Researcher: The target is an Ltp family lipoprotein from the Terrabacteria group, possibly just one domain of it: MRSQLVSFEKYSQEASDYAVDNAGIDYNKQALEKAKQYQDTLAMSPDAIRDQLVNFDKFTQEEADYAVANLK

The starting design is an antibody Fv with these heavy and light chains: VH: EVQLQQSGAELVKPGASVKLSCTASGFTIIDYAIHWVKQRPEQGLEWIGRINVKNGKTRYDPKFQGKATITADTSSNSAYLQVSSLTSEDTAVYYCARLAESGTSMDYWGQGTSVTVSS VL: DIQMTQTTSSLSASLGDRVTISCRASQDIGGYVNWYQQKPDGTVKLLIYYASKLQSGVPSRFSGSGSGTDYSLTISNLEQEDVATYFCQQINLEGVTFGGGTKLEIK

Co-folded model of the target and the binder:
């Protein structure tokens, strides 16, 4: 997701970072949606989901923490 | 001791269906995802699909969508793989495997079930 | 879809050797690579998970390393019981992919 925005190198890096930051609220929700998928399809524990979101999916630690805190 | 015990070898005719079983001991299957893997003679390992036993949700490799059906029965602590419309391409060893609680590896495998499709 | 490539399909080595089996992922997988041993009788066992963590009961002569897209399994002090085919693998929400396997033989 973030890497796709960076591929528009014709624009300044600041403009790319701004676009990602404005989607930051959506990234918390996207991390939560992904976390639910891990739980529902792979039966993963919350701690494993947190690690996967950061290390594989490349969410920030804060986004992963938000996602795990909001799992049922 | 964690074990996955699979049903015995099958000799089946083209066009038929087969249902293979995978019974867990040493753990309760409801807490895990169970995967099925195919290996044709002298070939590599090919993922078929998985089931999260607690909620019944499945996922299949596109090659097996409509061909394979994965189910589970918590009362018998077992998962099942049904393969339909059998052809010679379905002659293989079929493995079940448990997804580790971390969700990132298949930590225990069944012994495999040989299926031979012959006319 | 993530592809896992083992370019070496077979490998011949002597007892006591150190062998390294390579695996390349088509994209960064964050270390989420597993290694499996399949014995000639068909028995499959997990050896290494998360790139470098040794599964319980696996001899310490097995080790894993790598990051990003490039991963390897190392067998030190090769023993006769290590005759097997070795598969790398990744698991994600989309599914599971295995490398093509590397068959290890003792000459």
């Amino acid at each position: 997701m973030r890497s796709q925005l960076v591929s528009f190198e014709k624009y300044s890096q600041e403009a790319s970072d701004y676009a990602v930051d404005n989607a930051g609220i959506d990234y918390n929700k996207q991390a939560l949606e992904k976390a639910k998928q891990y739980q529902d399809t792979l039966a993963m524990s919350p701690d494993a989901i947190r690690d996967q979101l950061v290390n594989f999916d490349k969410f920030t630690q804060e986004e992963a923490d938000y996602a795990v805190a909001n799992l049922k | 001791e964690v074990q996955l015990q699979q049903s015995g070898a099958e000799l089946v005719k083209p066009g038929a269906s087969v249902k293979l079983s995978c019974t867990a001991s040493g753990f309760t299957i409801i807490d895990y995802a169970i995967h099925w893997v195919k290996q044709r003679p002298e070939q590599g390992l090919e993922w078929i699909g998985r089931i999260n036993v607690k909620n019944g949700k499945t996922r299949y490799d596109p090659k097996f969508q409509g061909k394979a059906t994965i189910t589970a029965d918590t009362s018998s602590n077992s998962a099942y793989l049904q393969v339909s419309s059998l052809t010679s391409e379905d002659t293989a060893v079929y493995y079940c495997a448990r997804l580790a609680e971390s969700g990132t590896s298949m930590d225990y495998w069944g012994q495999g079930t040989s299926v031979t499709v012959s006319s | 879809d993530i592809q896992m490539t083992q370019t070496t399909s077979s490998l011949s080595a002597s007892l006591g050797d150190r062998v390294t089996i390579s695996c390349r992922a088509s994209q960064d997988i964050g270390g989420y690579v597993n290694w499996y041993q399949q014995k000639p009788d068909g028995t499959v066992k997990l050896l290494i998970y998360y790139a470098s963590k040794l599964q319980s009961g696996v001899p310490s002569r097995f080790s894993g390393s790598g990051s990003g897209t490039d991963y390897s399994l190392t067998i030190s002090n090769l023993e006769q019981e290590d005759v097997a085919t070795y598969f790398c693998q990744q698991i994600n929400l989309e599914g599971v992919t295995f490398g093509g396997g590397t068959k290890l033989e003792i000459k």

How does it sit on the target?

Modeller: Every structure and outcome here is a prediction, with no binding measurements behind it. Residues are numbered sequentially along each chain, without an antibody numbering scheme, and those not marked heavy or light belong to the target.

The heavy chain covers the end of a target helix. Heavy A33, R50 and L99 surround L42, heavy N52 and N55 hydrogen-bond to the backbone around D40, and heavy K57 forms a salt bridge with D40. Light L93 lies against K34, Q37 and Y38. On another helical stretch, light I2, I29, Y32 and N92 gather around F56, while light Y50 hydrogen-bonds to N55. Light D28 pairs with K58 in the loop beyond. This design is our first reference.

Researcher: What does heavy Y32W do? That CDR-H1 tyrosine only grazes A43.

Modeller: It is expected to reduce affinity. Tryptophan makes no more of A43 than tyrosine does. Heavy E101 gains contact with S45, but light I2 leaves F56 and light Y32 loses its hydrogen bond to the Q52 backbone. The larger ring may shift how the whole Fv sits.

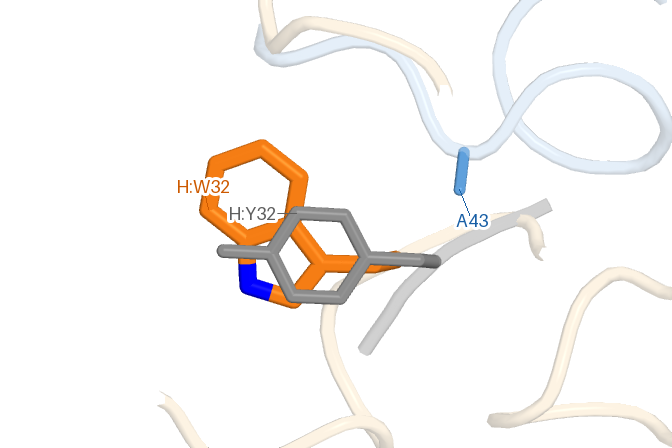
Heavy Y32W beside A43, with the old side chain gray, the new one orange and target residues blue. Dashes in these pictures mark polar contacts in a single prediction; the text goes by what most predictions agree on, which may be fewer bonds.

Researcher: And light I29L, in CDR-L1, where isoleucine rests against F56?

Modeller: Predicted affinity stays about the same, so the reference stands. Leucine is equally hydrophobic but branches differently, and it only skims F56. Close contact from this position appears dispensable, perhaps because other light residues also cover the ring.

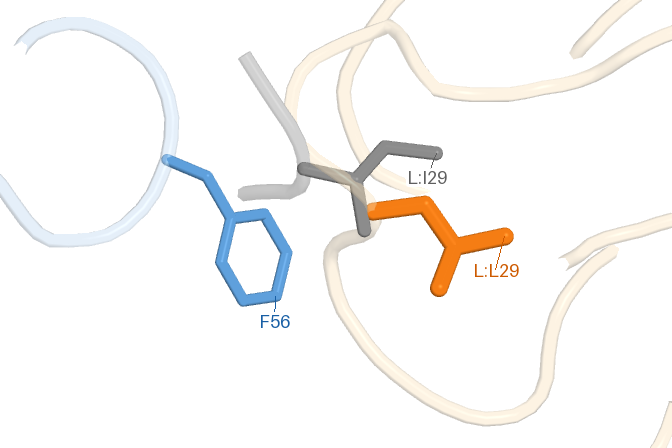
Light I29L next to F56.

Researcher: Heavy A33 in CDR-H1 has its methyl group against L42. What happens with heavy A33Y?

Modeller: That change is expected to reduce affinity. The complex cannot be placed with confidence, so I can't describe new contacts. A plausible reading is that the space beside L42 has room for little more than a methyl.

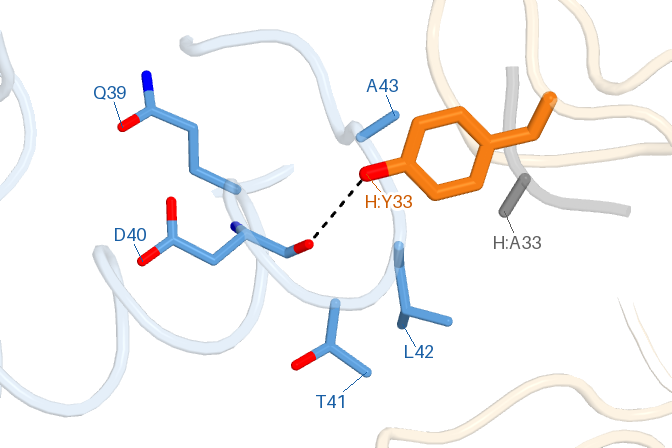
Heavy A33Y with target residues Q39 through A43.

Researcher: How about heavy N55Q? The CDR-H2 asparagine hydrogen-bonds to the D40 backbone.

Modeller: Here affinity is expected to fall sharply, and no reliable binding arrangement emerges. Glutamine keeps the amide but adds a carbon. A backbone partner has little freedom to adjust, so the extra length may spoil the bond or disturb the antibody loop.

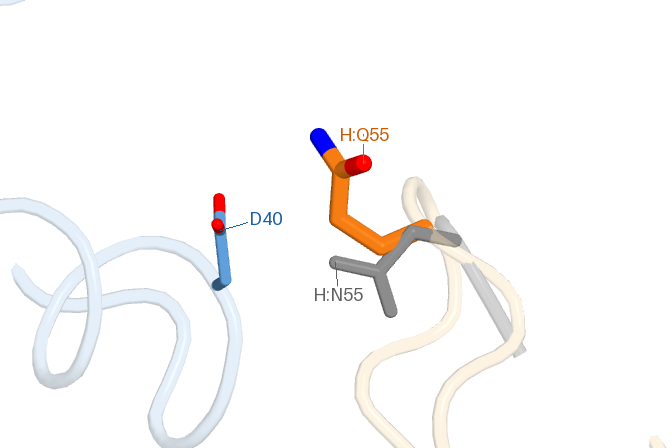
Heavy N55Q near D40.

Researcher: Back at the alanine touching L42, what about heavy A33Q?

Modeller: It is expected to reduce affinity, with the position of the Fv left uncertain. Glutamine is slimmer and more flexible than tyrosine, but still much larger than alanine, which fits the idea of a tight space.

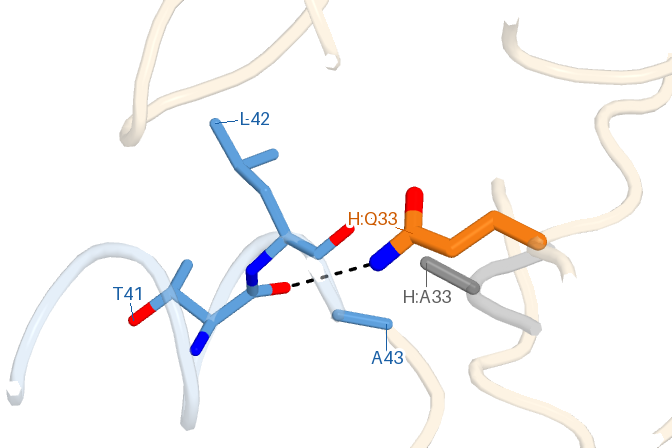
Heavy A33Q alongside T41, L42 and A43.

Researcher: Heavy K57L replaces the CDR-H2 lysine that forms the salt bridge with D40. What follows?

Modeller: Affinity is expected to remain essentially unchanged, and the reference keeps its lysine. Leucine still touches D40, without the charge pairing. Salt bridges near solvent often contribute little, since water competes for both partners, and that may apply here.

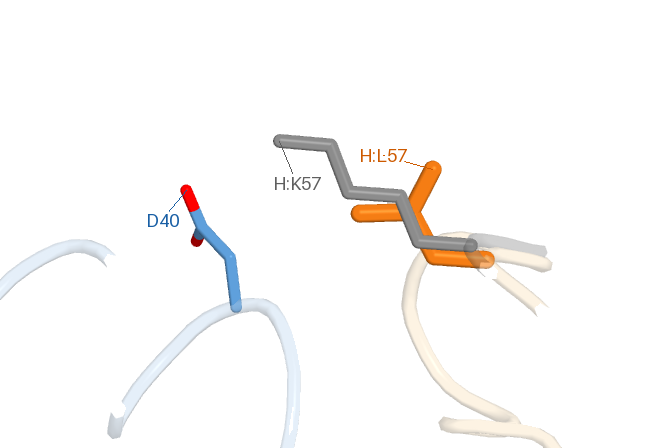
Heavy K57L beside D40.

Researcher: Light L93 in CDR-L3 lies along K34, Q37 and Y38. What does light L93N give?

Modeller: An expected reduction in affinity, and no dependable model of the complex. Asparagine is close to leucine in size but polar, so it probably makes a poorer partner for the Y38 ring and the aliphatic parts of its neighbors.

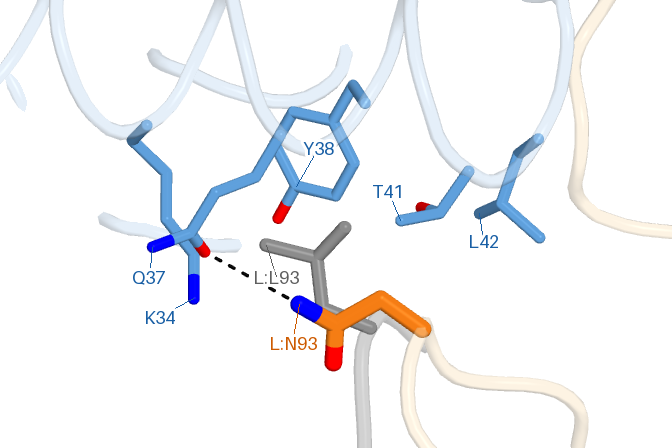
Light L93N with K34, Q37, Y38, T41 and L42.

Researcher: Next door, light N92 contacts F56. How does light N92P fare?

Modeller: It is expected to reduce affinity greatly, though the model gives no trustworthy placement to inspect. Proline restricts the backbone and removes its amide hydrogen. That could reshape CDR-L3, which touches both helical patches.

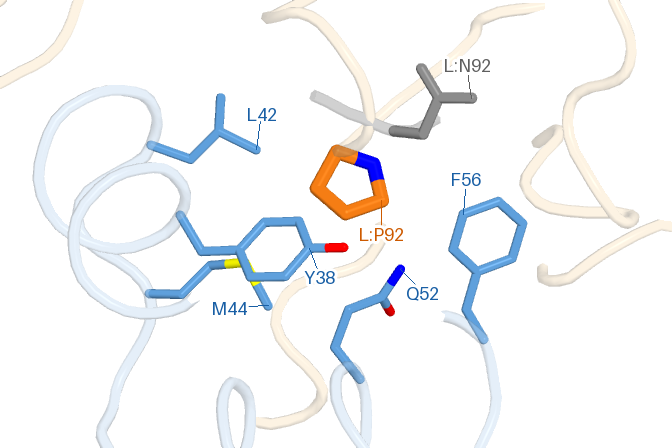
Light N92P among Y38, L42, M44, Q52 and F56.

Researcher: What if the alanine against L42 becomes aspartate, as heavy A33D?

Modeller: This too is expected to reduce affinity. Aspartate still meets L42, and light L93 gains T41, but heavy N52 loses its bond to the Q39 backbone and its close contact with D40. A charge beside leucine may be costly, although the simplest explanation covering tyrosine, glutamine and aspartate is that all outgrow alanine.

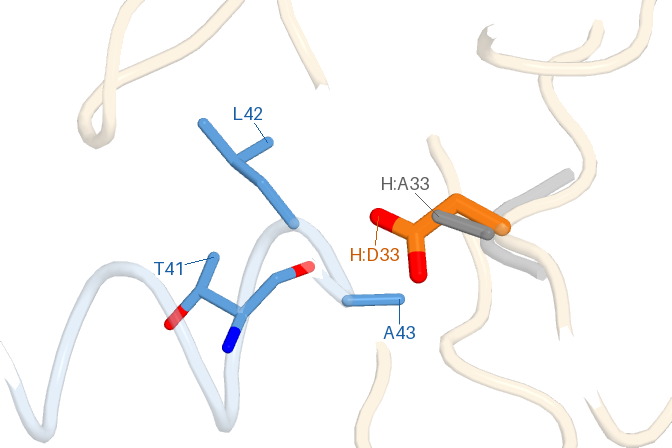
Heavy A33D next to T41, L42 and A43.

Researcher: Light G30 in CDR-L1 has only glancing contact with N55 and K58. What about light G30A?

Modeller: The change is expected to enhance affinity, and this design becomes the reference. The new methyl sits against F56. Meanwhile light I2 and N92 lose that ring, and the salt bridge from light D28 to K58 disappears. A well-placed methyl, perhaps helped by a less flexible loop, seems to outweigh those losses.

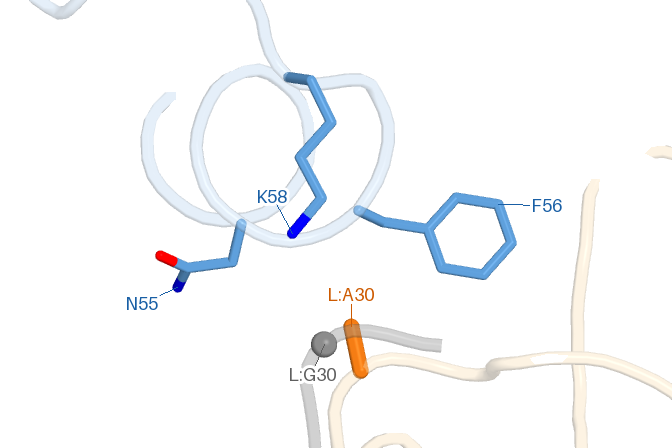
Light G30A with N55, F56 and K58.

Researcher: What about heavy E101I/light L93W? In this reference, heavy E101 in CDR-H3 shares a backbone-to-backbone hydrogen bond with S45, and light L93 touches K34, Q37, Y38 and L42.

Modeller: Together they are expected to reduce affinity, so neither is kept. Heavy I101 retains the bond and adds another from its backbone to S45. Light W93 holds Q37 and Y38 but loses K34 and L42. The bulky ring may fit poorly, but the two effects can't be separated.

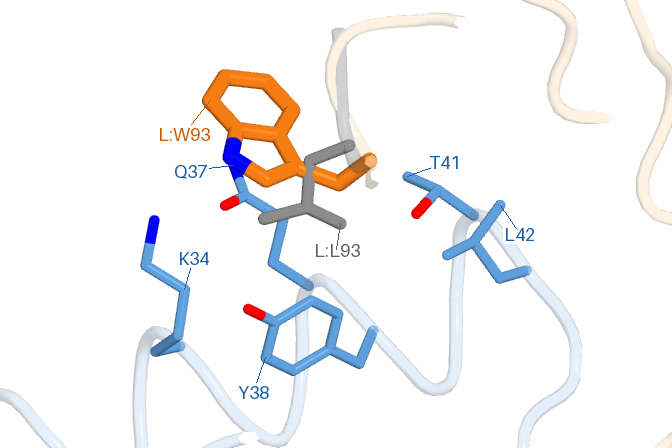
Light L93W, one of the two changes, with K34, Q37, Y38, T41 and L42.

Researcher: And heavy E101R/light N92T? The glutamate has that backbone bond to S45, and the asparagine now just brushes L42.

Modeller: This pair is expected to enhance affinity, and both changes join light G30A in the reference. Heavy R101 keeps the S45 bond, lies against that serine and hydrogen-bonds to the A43 backbone. Light T92 contacts F56. Arginine is a long hydrogen-bond donor suited to backbone carbonyls, and threonine offers a methyl to an aromatic ring. Either or both could account for the gain.

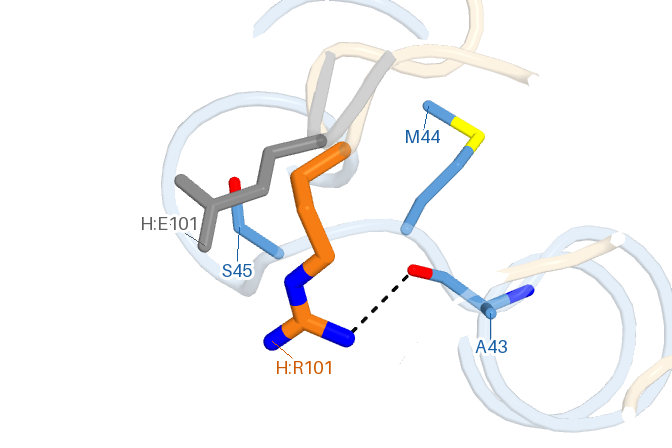
Heavy E101R, one of the two changes, beside A43, M44 and S45.

Researcher: Heavy R50 in CDR-H2 now hydrogen-bonds to the T41 backbone as well as touching L42. What does heavy R50K do?

Modeller: It is expected to leave affinity about where it is, so arginine stays. Lysine keeps the hydrogen bond and leans on T41 instead of L42. Heavy K57 gains contact with D40, and light L93 with T41. Either long, positively charged donor appears to serve.

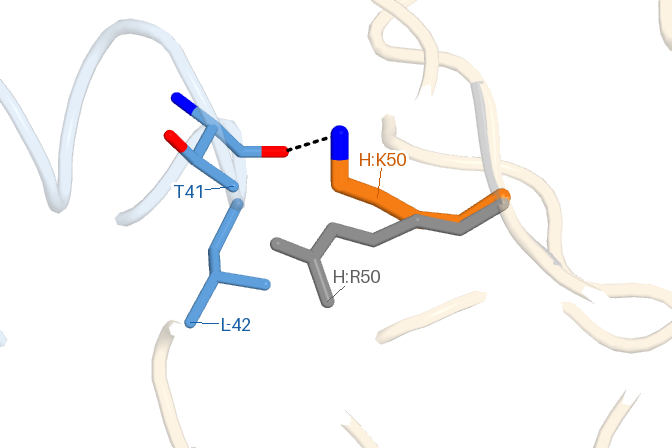
Heavy R50K near T41 and L42.

Researcher: In the current reference, light L93 touches Q37, Y38 and L42. What about light L93Y?

Modeller: A large reduction in affinity is expected. Tyrosine touches the same residues, and light Y32 even gains a hydrogen bond to Q52, so the contacts don't explain the result. Taken with asparagine, and more loosely with the paired tryptophan, it suggests a preference for leucine's shape and nonpolar character.

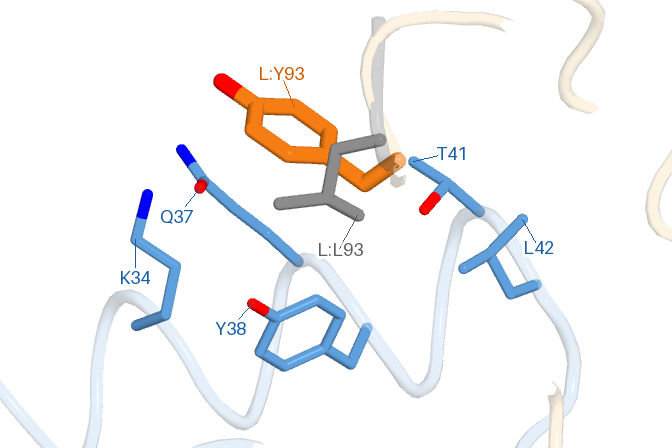
Light L93Y with K34, Q37, Y38, T41 and L42.

Researcher: Heavy L99N changes a CDR-H3 leucine that rests against L42. How does that design compare?

Modeller: It is expected to enhance affinity and becomes the reference. Heavy N99 hydrogen-bonds to the L42 backbone, while light I91 takes up contact with L42 and light L93 lets go of it. Carbonyls at the end of a helix often lack partners within it. Asparagine probably satisfies one while L42 keeps a hydrophobic neighbor.

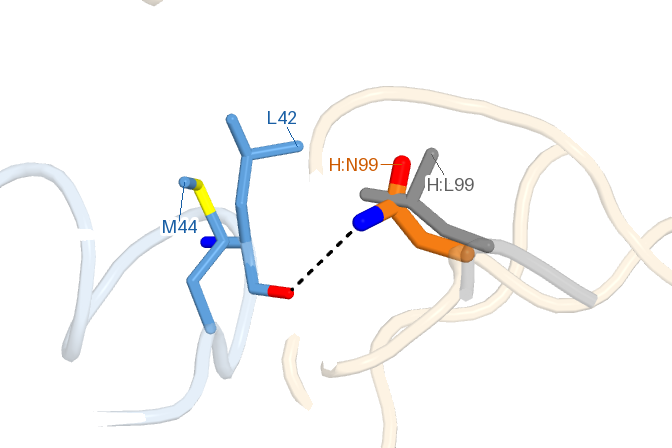
Heavy L99N beside L42 and M44.

Researcher: What about heavy N52W/N55P in CDR-H2? Heavy N52 bonds to the backbones of Q39 and D40 and touches D40 and T41, while heavy N55 bonds to the D40 backbone.

Modeller: The pair is expected to reduce affinity substantially. Heavy W52 lies against Q39, D40 and A43, heavy P55 scarcely reaches D40, and the hydrogen bonds from both positions are gone. Added surface apparently cannot replace them, though proline may also distort the loop, and neither change is isolated.

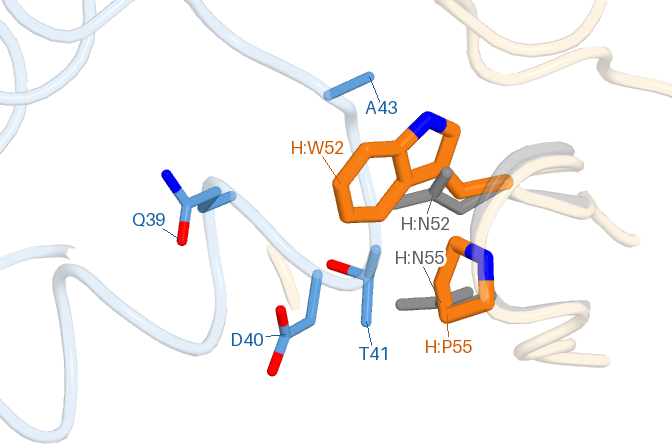
Heavy N52W/N55P with Q39, D40, T41 and A43.

Researcher: Which design comes out best overall?

Modeller: The one carrying heavy L99N/E101R and light G30A/N92T. Its interface is confidently modelled, and it is expected to enhance affinity greatly over the start. Its sequences are: VH: EVQLQQSGAELVKPGASVKLSCTASGFTIIDYAIHWVKQRPEQGLEWIGRINVKNGKTRYDPKFQGKATITADTSSNSAYLQVSSLTSEDTAVYYCARNARSGTSMDYWGQGTSVTVSS VL: DIQMTQTTSSLSASLGDRVTISCRASQDIAGYVNWYQQKPDGTVKLLIYYASKLQSGVPSRFSGSGSGTDYSLTISNLEQEDVATYFCQQITLEGVTFGGGTKLEIK

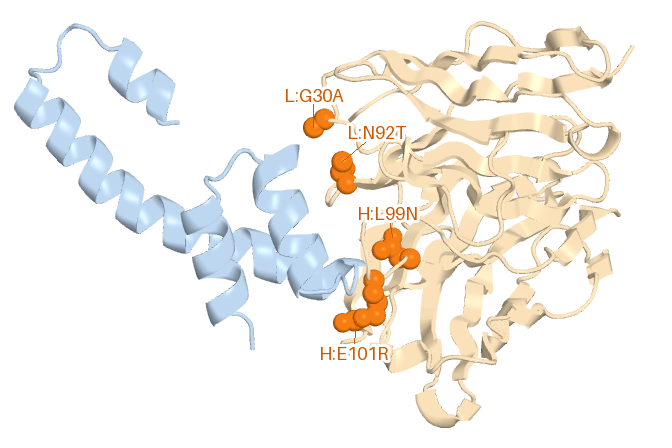
The whole final complex, with the target pale blue, the binder pale orange and side chains that differ from the start as orange spheres.

Researcher: So what does this target want from a binder?

Modeller: The predictions favor hydrogen bonds to the target backbone from Q39 to S45. Asparagines at heavy 52, 55 and 99 supply them, along with arginine at heavy 101, whose benefit is seen only together with light T92. Around L42 they favor a small alanine at heavy 33, arginine or lysine at heavy 50, and hydrophobic cover from light I91.

At F56, they favor compact, methyl-bearing residues at light 30 and 92. Light Y32 and Y50 hold the same helical stretch, though neither is varied, and leucine at light 93 suits Q37 and Y38. The starting salt bridges to D40 and K58 appear dispensable.

The predictions argue against enlarging heavy 32 or 33, lengthening heavy N55, trading the CDR-H2 asparagines for tryptophan and proline, placing proline at light 92, and putting a polar or aromatic side chain at light 93.